The binder covered a patch on a HIT family hydrolase from Corynebacterium callunae formed by a short N-terminal helix, neighbouring loops and strands, and a stretch nearer the C-terminus. This surface mixed hydrophobic side chains with charged and polar groups.

Target sequence: MASVFTKIINGELPGRFVYRSENVVAFLSIEPLTYGHTLVVPVAEVDRWTDLPQGIWAEVNEAAQLIANAIMKAFDAPRCGYIIAGFDVPHTHIHLFPTDKMADYNFANALAADATDPAKMDDAAARIAQALEGLVD

Starting minibinder, 73 residues: SEKEIAEILLEILLELLKKGVSPEEIYEIMKPYADEYGKDVMEKMIELMVERNAESYKGLVILDKVIDALEKQ

Co-folded model of the target and the binder:
């Protein structure tokens, strides 16, 4: 059975993508800690990051660093948070989110999807994607 | 109708998630409903979550698990 994230990758469920390569994708979290909260996800469906082939793990983190820089630029944030948890969806994913305080590092404070503003979510994806273009040029 | 049943079940699922009920317990609550109403209603719940901007990763995983269990019967 394909994971929720594999279904998003395959277009079976919607996603606000900001990055896509052969082995790594990134799309906004539907339950953001802060607007701009992005999930960096290997295409390979491996539950625990500790079980990823080392080459794929390296590609995931290379993308995560680039995307984190784009996030900080897009939101003028002093930091980008980095969390791996993995208790909900059994598919490796890195949480990246713009942040200026420790209080943002609390999943209990994440917005439920129905508390998010879809226009702000669309804007966040567009700003990150545009910042990514500026970084690779 | 399928949609009306799916709407009621979705409200139950979302309330359980908001109350912090564990995914394992929610699965056990939802499994009898999946057995009674079938895959089409469970899939309609997913569609309604998306339409209403009410997706939850825990909720989606639970619904996928009950659908997978139905397909293996």
């Amino acid at each position: 059975m394909a994971s929720v994230f594999t279904k998003i990758i395959n277009g079976e469920l919607p996603g606000r993508f900001v990055y896509r390569s052969e082995n790594v994708v990134a799309f906004l979290s539907i339950e953001p800690l802060t607007y701009g909260h992005t999930l960096v996800v290997p295409v390979a469906e491996v539950d625990r990051w500790t079980d990823l082939p080392q080459g794929i793990w390296a590609e995931v983190n290379e993308a995560a660093q680039l995307i984190a820089n784009a996030i900080m630029k897009a939101f003028d944030a002093p930091r980008c948070g980095y969390i791996i948890a993995g208790f909900d969806v059994p598919h490796t994913h890195i949480h990246l989110f713009p942040t200026d305080k420790m209080a943002d590092y609390n999943f209990a404070n994440a917005l439920a999807a129905d508390a998010t503003d879809p226009a702000k979510m669309d804007d966040a994806a567009a700003r990150i994607a545009q910042a990514l273009e500026g970084l690779v040029d | 109708s399928e949609k009306e049943i799916a709407e009621i079940l979705l409200e139950i699922l979302l309330e359980l998630l908001k109350k912090g009920v564990s995914p394992e317990e929610i699965y056990e609550i939802m499994k009898p409903y999946a057995d009674e109403y079938g895959k089409d209603v469970m899939e309609k719940m997913i569609e309604l979550m998306v339409e209403r901007n009410a997706e939850s990763y825990k909720g989606l995983v639970i619904l996928d698990k009950v659908i997978d269990a139905l397909e293996k019967q």

Every structure and outcome here was a computed prediction, with no measured affinity behind it. Each variant was built on the current lead, initially the starting design, and compared with it.

Ala54Leu was predicted to destabilize the complex. The alanine, in the binder loop between helices 3 and 4, had only grazed target Ala113 and Asp114. The leucine variant could not be placed reliably on the target, and those faint contacts did not explain the loss.

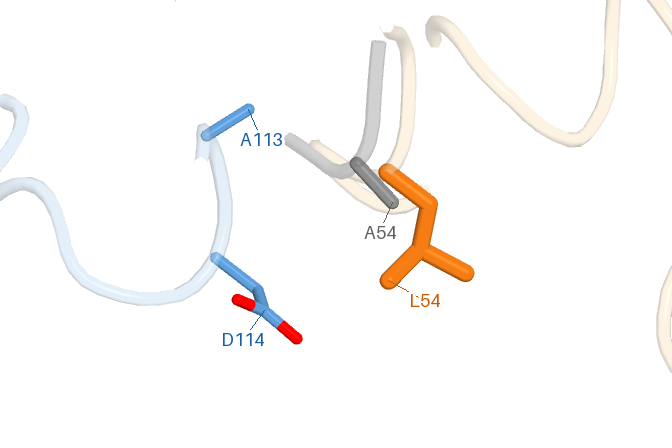
Ala54Leu beside target Ala113 and Asp114, with the old side chain gray, the new one orange and target residues blue. Dashes in these pictures mark polar contacts in a single prediction; the description keeps to bonds found in a majority of the models.

Tyr57Leu was predicted to be severely damaging. From binder helix 4, the tyrosine had nestled against target Phe5, Ile30, Leu39 and Val89 and hydrogen-bonded to the Ile30 backbone. No dependable binding mode emerged with leucine, which, although hydrophobic, probably lacked both the ring's reach and its polar tip.

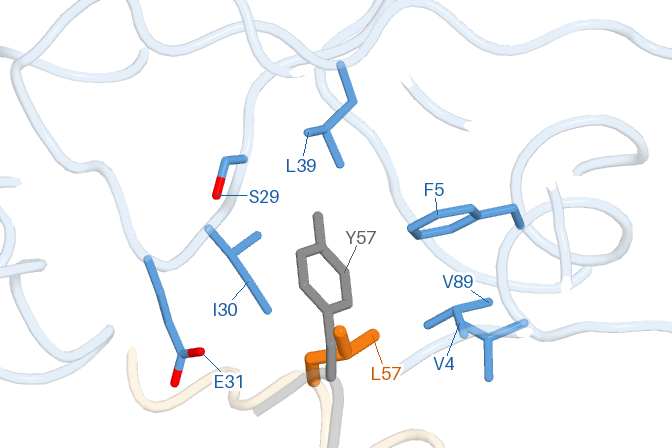
Tyr57Leu among target Phe5, Ile30, Leu39 and Val89.

For Asn53Asp, the prediction was a destabilized complex. This binder loop asparagine had hydrogen-bonded to target Thr116 and the Ala113 backbone, while its own backbone paired with that of Asp114. The variant's placement was uncertain. Aspartate keeps the shape but cannot donate a side-chain hydrogen bond, and its charge may have clashed with Asp114.

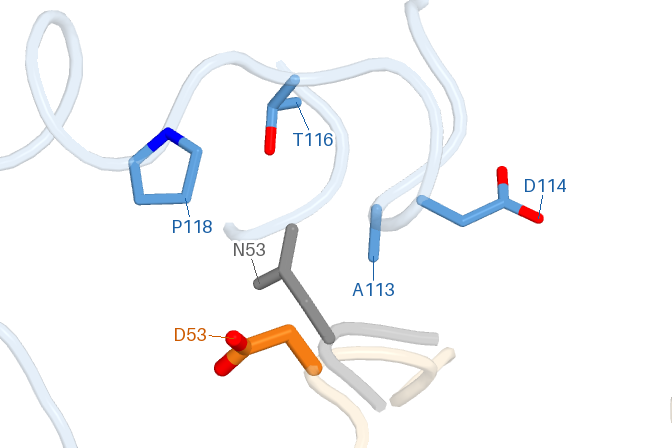
Asn53Asp near target Ala113, Asp114 and Thr116.

Ser56His was predicted to destabilize the complex greatly. The serine, in the same loop, had just brushed target Ile30 and Glu31, and histidine left the binder without a well-defined position. Perhaps the ring needed more room than the loop offered.

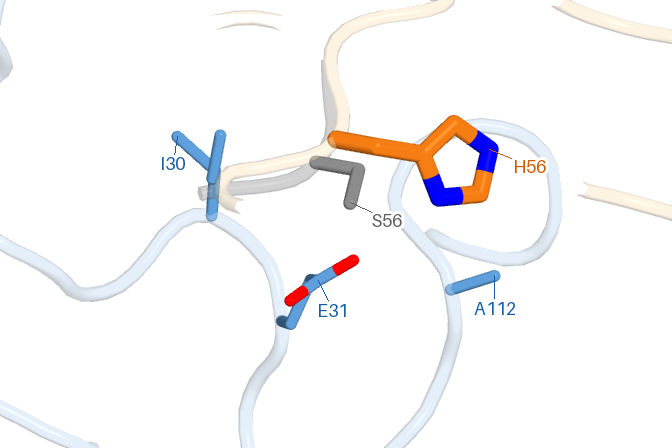
Ser56His next to target Ile30 and Glu31.

Asp64Ser was predicted to be damaging. On binder helix 4, the aspartate had rested against target Met1 and formed a salt bridge with Lys7. The variant gave no trustworthy arrangement; short, neutral serine presumably gave up the charge pairing without offering other contact in return.

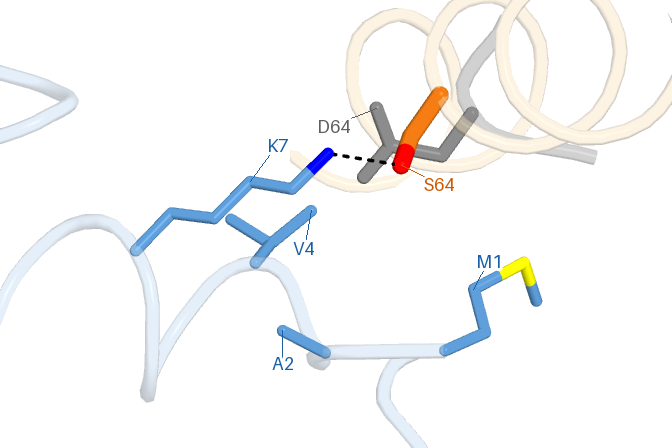
Asp64Ser near target Met1 and Lys7.

Together, Ala54Met and Tyr57Ser were predicted to be highly damaging. How this variant sat on the target was unresolved. Serine could hardly fill the tyrosine's place among target Phe5, Ile30, Leu39 and Val89, which seemed the likelier cause, but the methionine's share could not be separated.

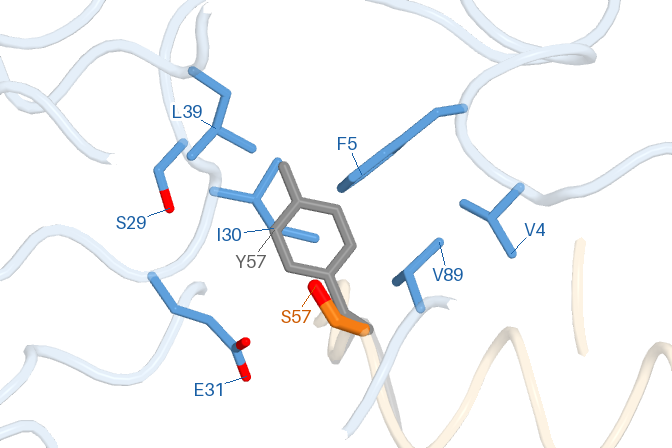
Tyr57Ser, with the variant laid onto the earlier design's pose, among target Phe5, Ile30, Leu39 and Val89.

Ala54Gln with Asp64Tyr was predicted to stabilize the complex greatly, and this variant became the current lead. Binder Gln54 made no lasting target contact. Tyr64 traded the aspartate's salt bridge and Met1 contact for packing against target Lys7 and Leu13. An aromatic face suits leucine and the hydrocarbon stem of lysine, making it a plausible source of the gain, though neither change was tested alone.

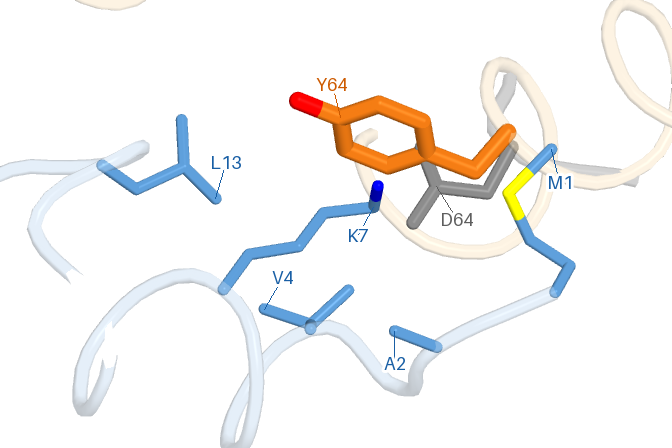
Asp64Tyr beside target Met1, Lys7 and Leu13.

Glu55Met was predicted to be advantageous and joined Gln54 and Tyr64 in the current lead. The glutamate in the binder loop had leaned on target Ile30, whereas methionine reached both Ile30 and Pro14. A flexible, nonpolar side chain probably matched these hydrophobic partners better than a carboxylate. In this design, binder Tyr64 lay against target Met1 and Lys7.

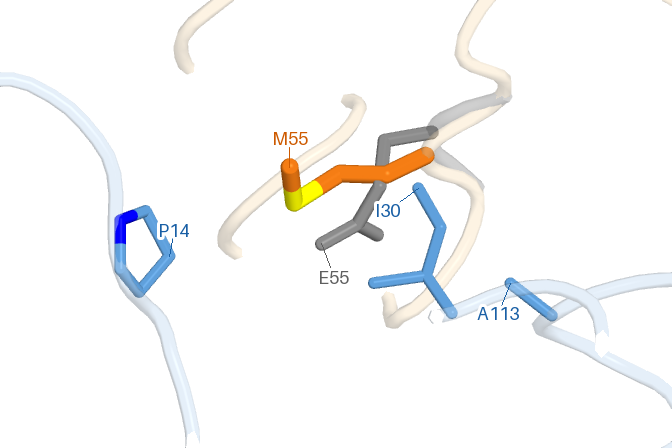
Glu55Met with target Pro14 and Ile30.

The pair Ile46Trp and Tyr64Gln was predicted to destabilize the complex severely. On binder helix 3, Ile46 had scarcely reached target Leu13, while tryptophan pressed against Leu13 and Lys7. Gln64 kept the Met1 contact, lost Lys7 and hydrogen-bonded to the target Ala2 backbone; binder Tyr57 also picked up target Val4. The new contacts did not compensate, and either the lost tyrosine or the bulky tryptophan could have been responsible.

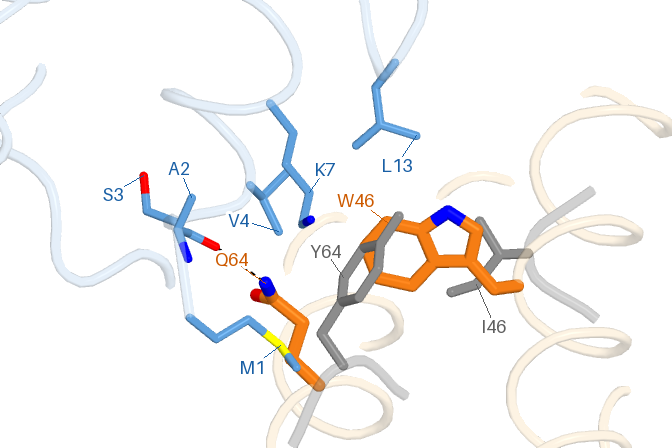
Tyr64Gln and Ile46Trp near target Met1, Ala2, Lys7 and Leu13.

Asn53Asp, now made in the current lead, was predicted to be damaging. The asparagine's hydrogen bonds to target Ala113, Asp114 and Thr116 disappeared, leaving aspartate in only glancing contact with the first two. This supported the idea that the site needed a neutral amide able to donate hydrogen bonds.

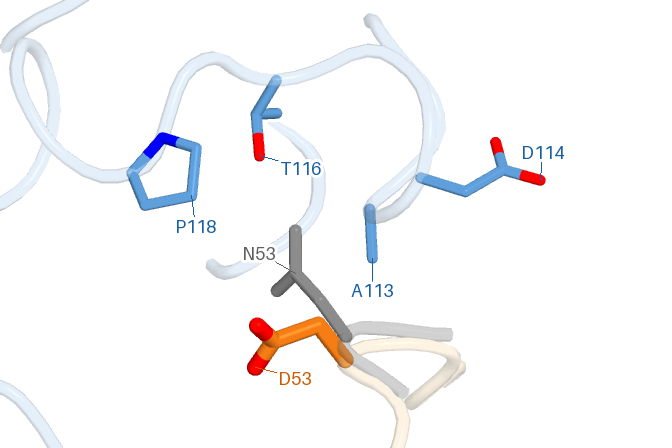
Asn53Asp beside target Ala113, Asp114 and Thr116.

Gln54Tyr was predicted to be very damaging. In the current lead, the glutamine had skimmed target Ala113 and Asp114, whereas tyrosine lay against Asp114. Added contact did not account for a loss, although a bulky ring may have been a poor neighbour for that carboxylate.

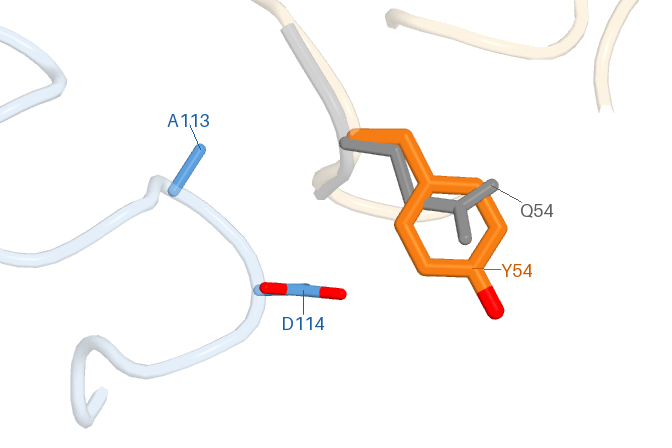
Gln54Tyr next to target Ala113 and Asp114.

Combining Tyr57Arg and Tyr64Gln was predicted to destabilize the complex sharply. No reliable complex could be modelled without the two rings, one previously in the target's hydrophobic cluster around Phe5 and the other against Met1 and Lys7. Arginine's charge probably suited that cluster poorly, but the two effects were not separable.

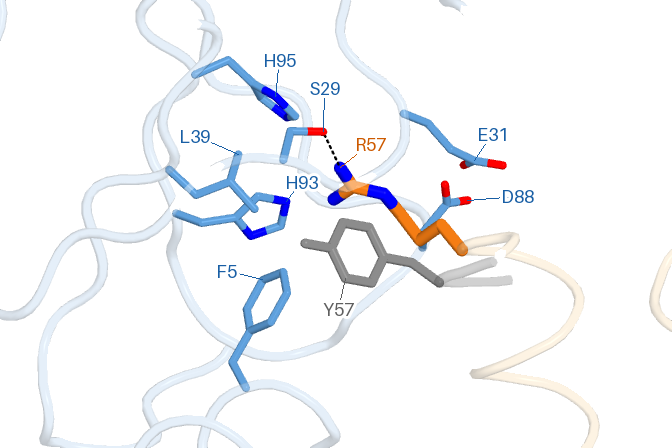
Tyr57Arg near target Phe5, Glu31, Leu39 and Asp88.

With Val50Thr and Asn53Phe, the complex was predicted to be much less stable. On binder helix 3, threonine preserved the valine's contact with target Pro14. Phenylalanine lost the hydrogen bonds of Asn53 and only grazed target Ala113 and Asp114. That loss was the more evident explanation, though threonine's polarity might also have mattered.

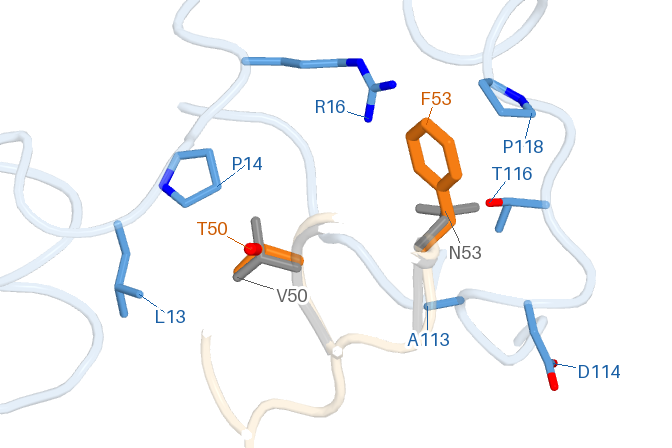
Asn53Phe and Val50Thr near target Pro14, Ala113, Asp114 and Thr116.

Asp35Lys plus Tyr64Leu was predicted to be damaging. Position 35, on binder helix 2, made no persistent target contact with either charge. Leu64 touched target Val4 and Lys7 in place of Met1 and Lys7, and binder Tyr57 gained Val4 as well. Leucine may have been an incomplete substitute for the ring, but an indirect effect of the charge reversal remained possible.

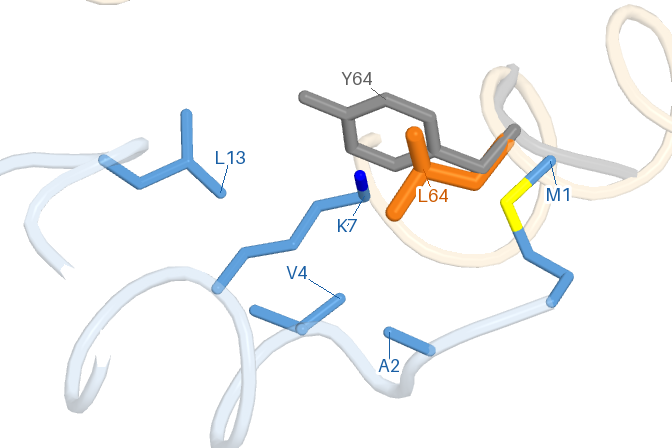
Tyr64Leu among target Met1, Val4 and Lys7.

Val50Trp and Gln54Phe were jointly predicted to destabilize the complex heavily. Tryptophan added target Leu13 to the valine's Pro14 contact, and phenylalanine settled against Asp114, which glutamine had hardly met. Binder Met55 meanwhile lost Pro14, suggesting crowding. The ring at position 54 echoed Gln54Tyr, so the tryptophan could not be singled out.

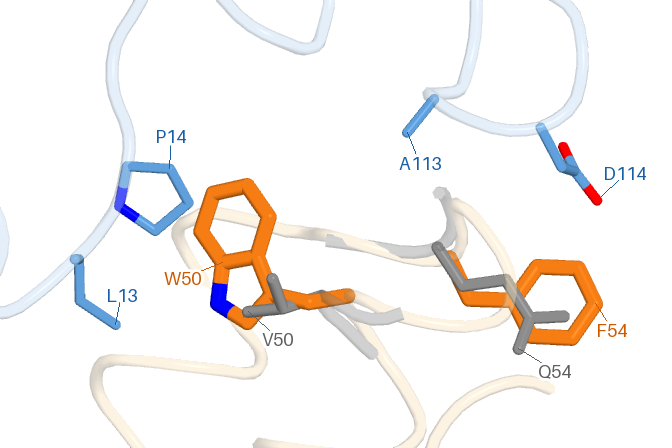
Val50Trp and Gln54Phe beside target Leu13, Pro14, Ala113 and Asp114.

Asn53Thr was predicted to be strongly damaging. Threonine retained none of the asparagine's hydrogen bonds to target Ala113, Asp114 and Thr116, and merely brushed the first two. Although polar, its short, branched side chain apparently could not reproduce the amide's geometry.

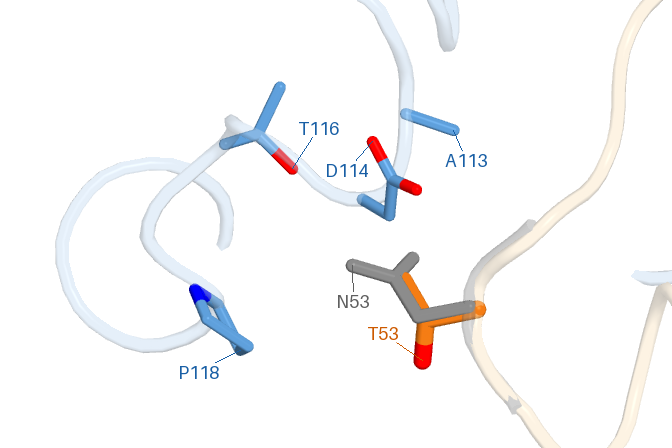
Asn53Thr near target Ala113, Asp114 and Thr116.

The best design overall carried Ala54Gln, Glu55Met and Asp64Tyr. It was predicted to form a far more stable complex than the start, with a confidently modelled interface.

Final minibinder: SEKEIAEILLEILLELLKKGVSPEEIYEIMKPYADEYGKDVMEKMIELMVERNQMSYKGLVILYKVIDALEKQ

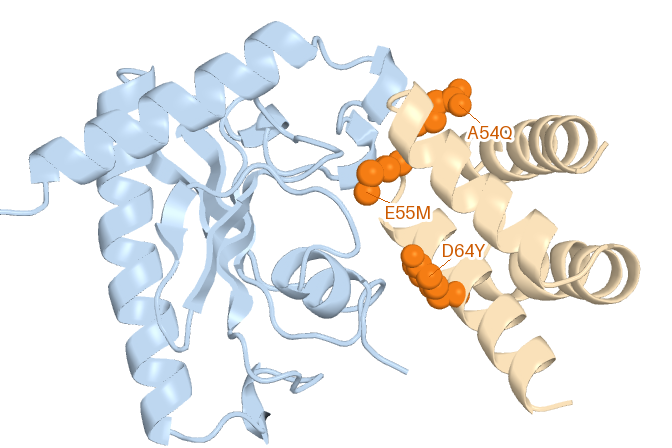
The whole final complex, with the target pale blue, the binder pale orange and side chains that differ from the start as orange spheres.

Against this target, the predictions favored two binder anchors: Tyr57, filling the cluster of target Phe5, Ile30, Leu39 and Val89 while hydrogen-bonding to the Ile30 backbone, and Asn53, hydrogen-bonding along target Ala113, Asp114 and Thr116. They also favored a flexible hydrophobe at binder position 55, across target Pro14 and Ile30. An aromatic ring at 64, against target Met1 and Lys7, was favored too, though it arrived together with Gln54. Binder Val50 on target Pro14, Lys58 on Asp88, Leu60 on Val4, Val61 on Val89 and Asp68 on Met1 completed the interface, without being tested individually.

The predictions argued against replacing either anchor, even with a similar residue, and against leucine or aromatic rings at binder position 54 and histidine at 56. Tryptophan at 46 or 50 appeared only in unfavorable pairs, where touching more of the target did not make the modelled complex more stable.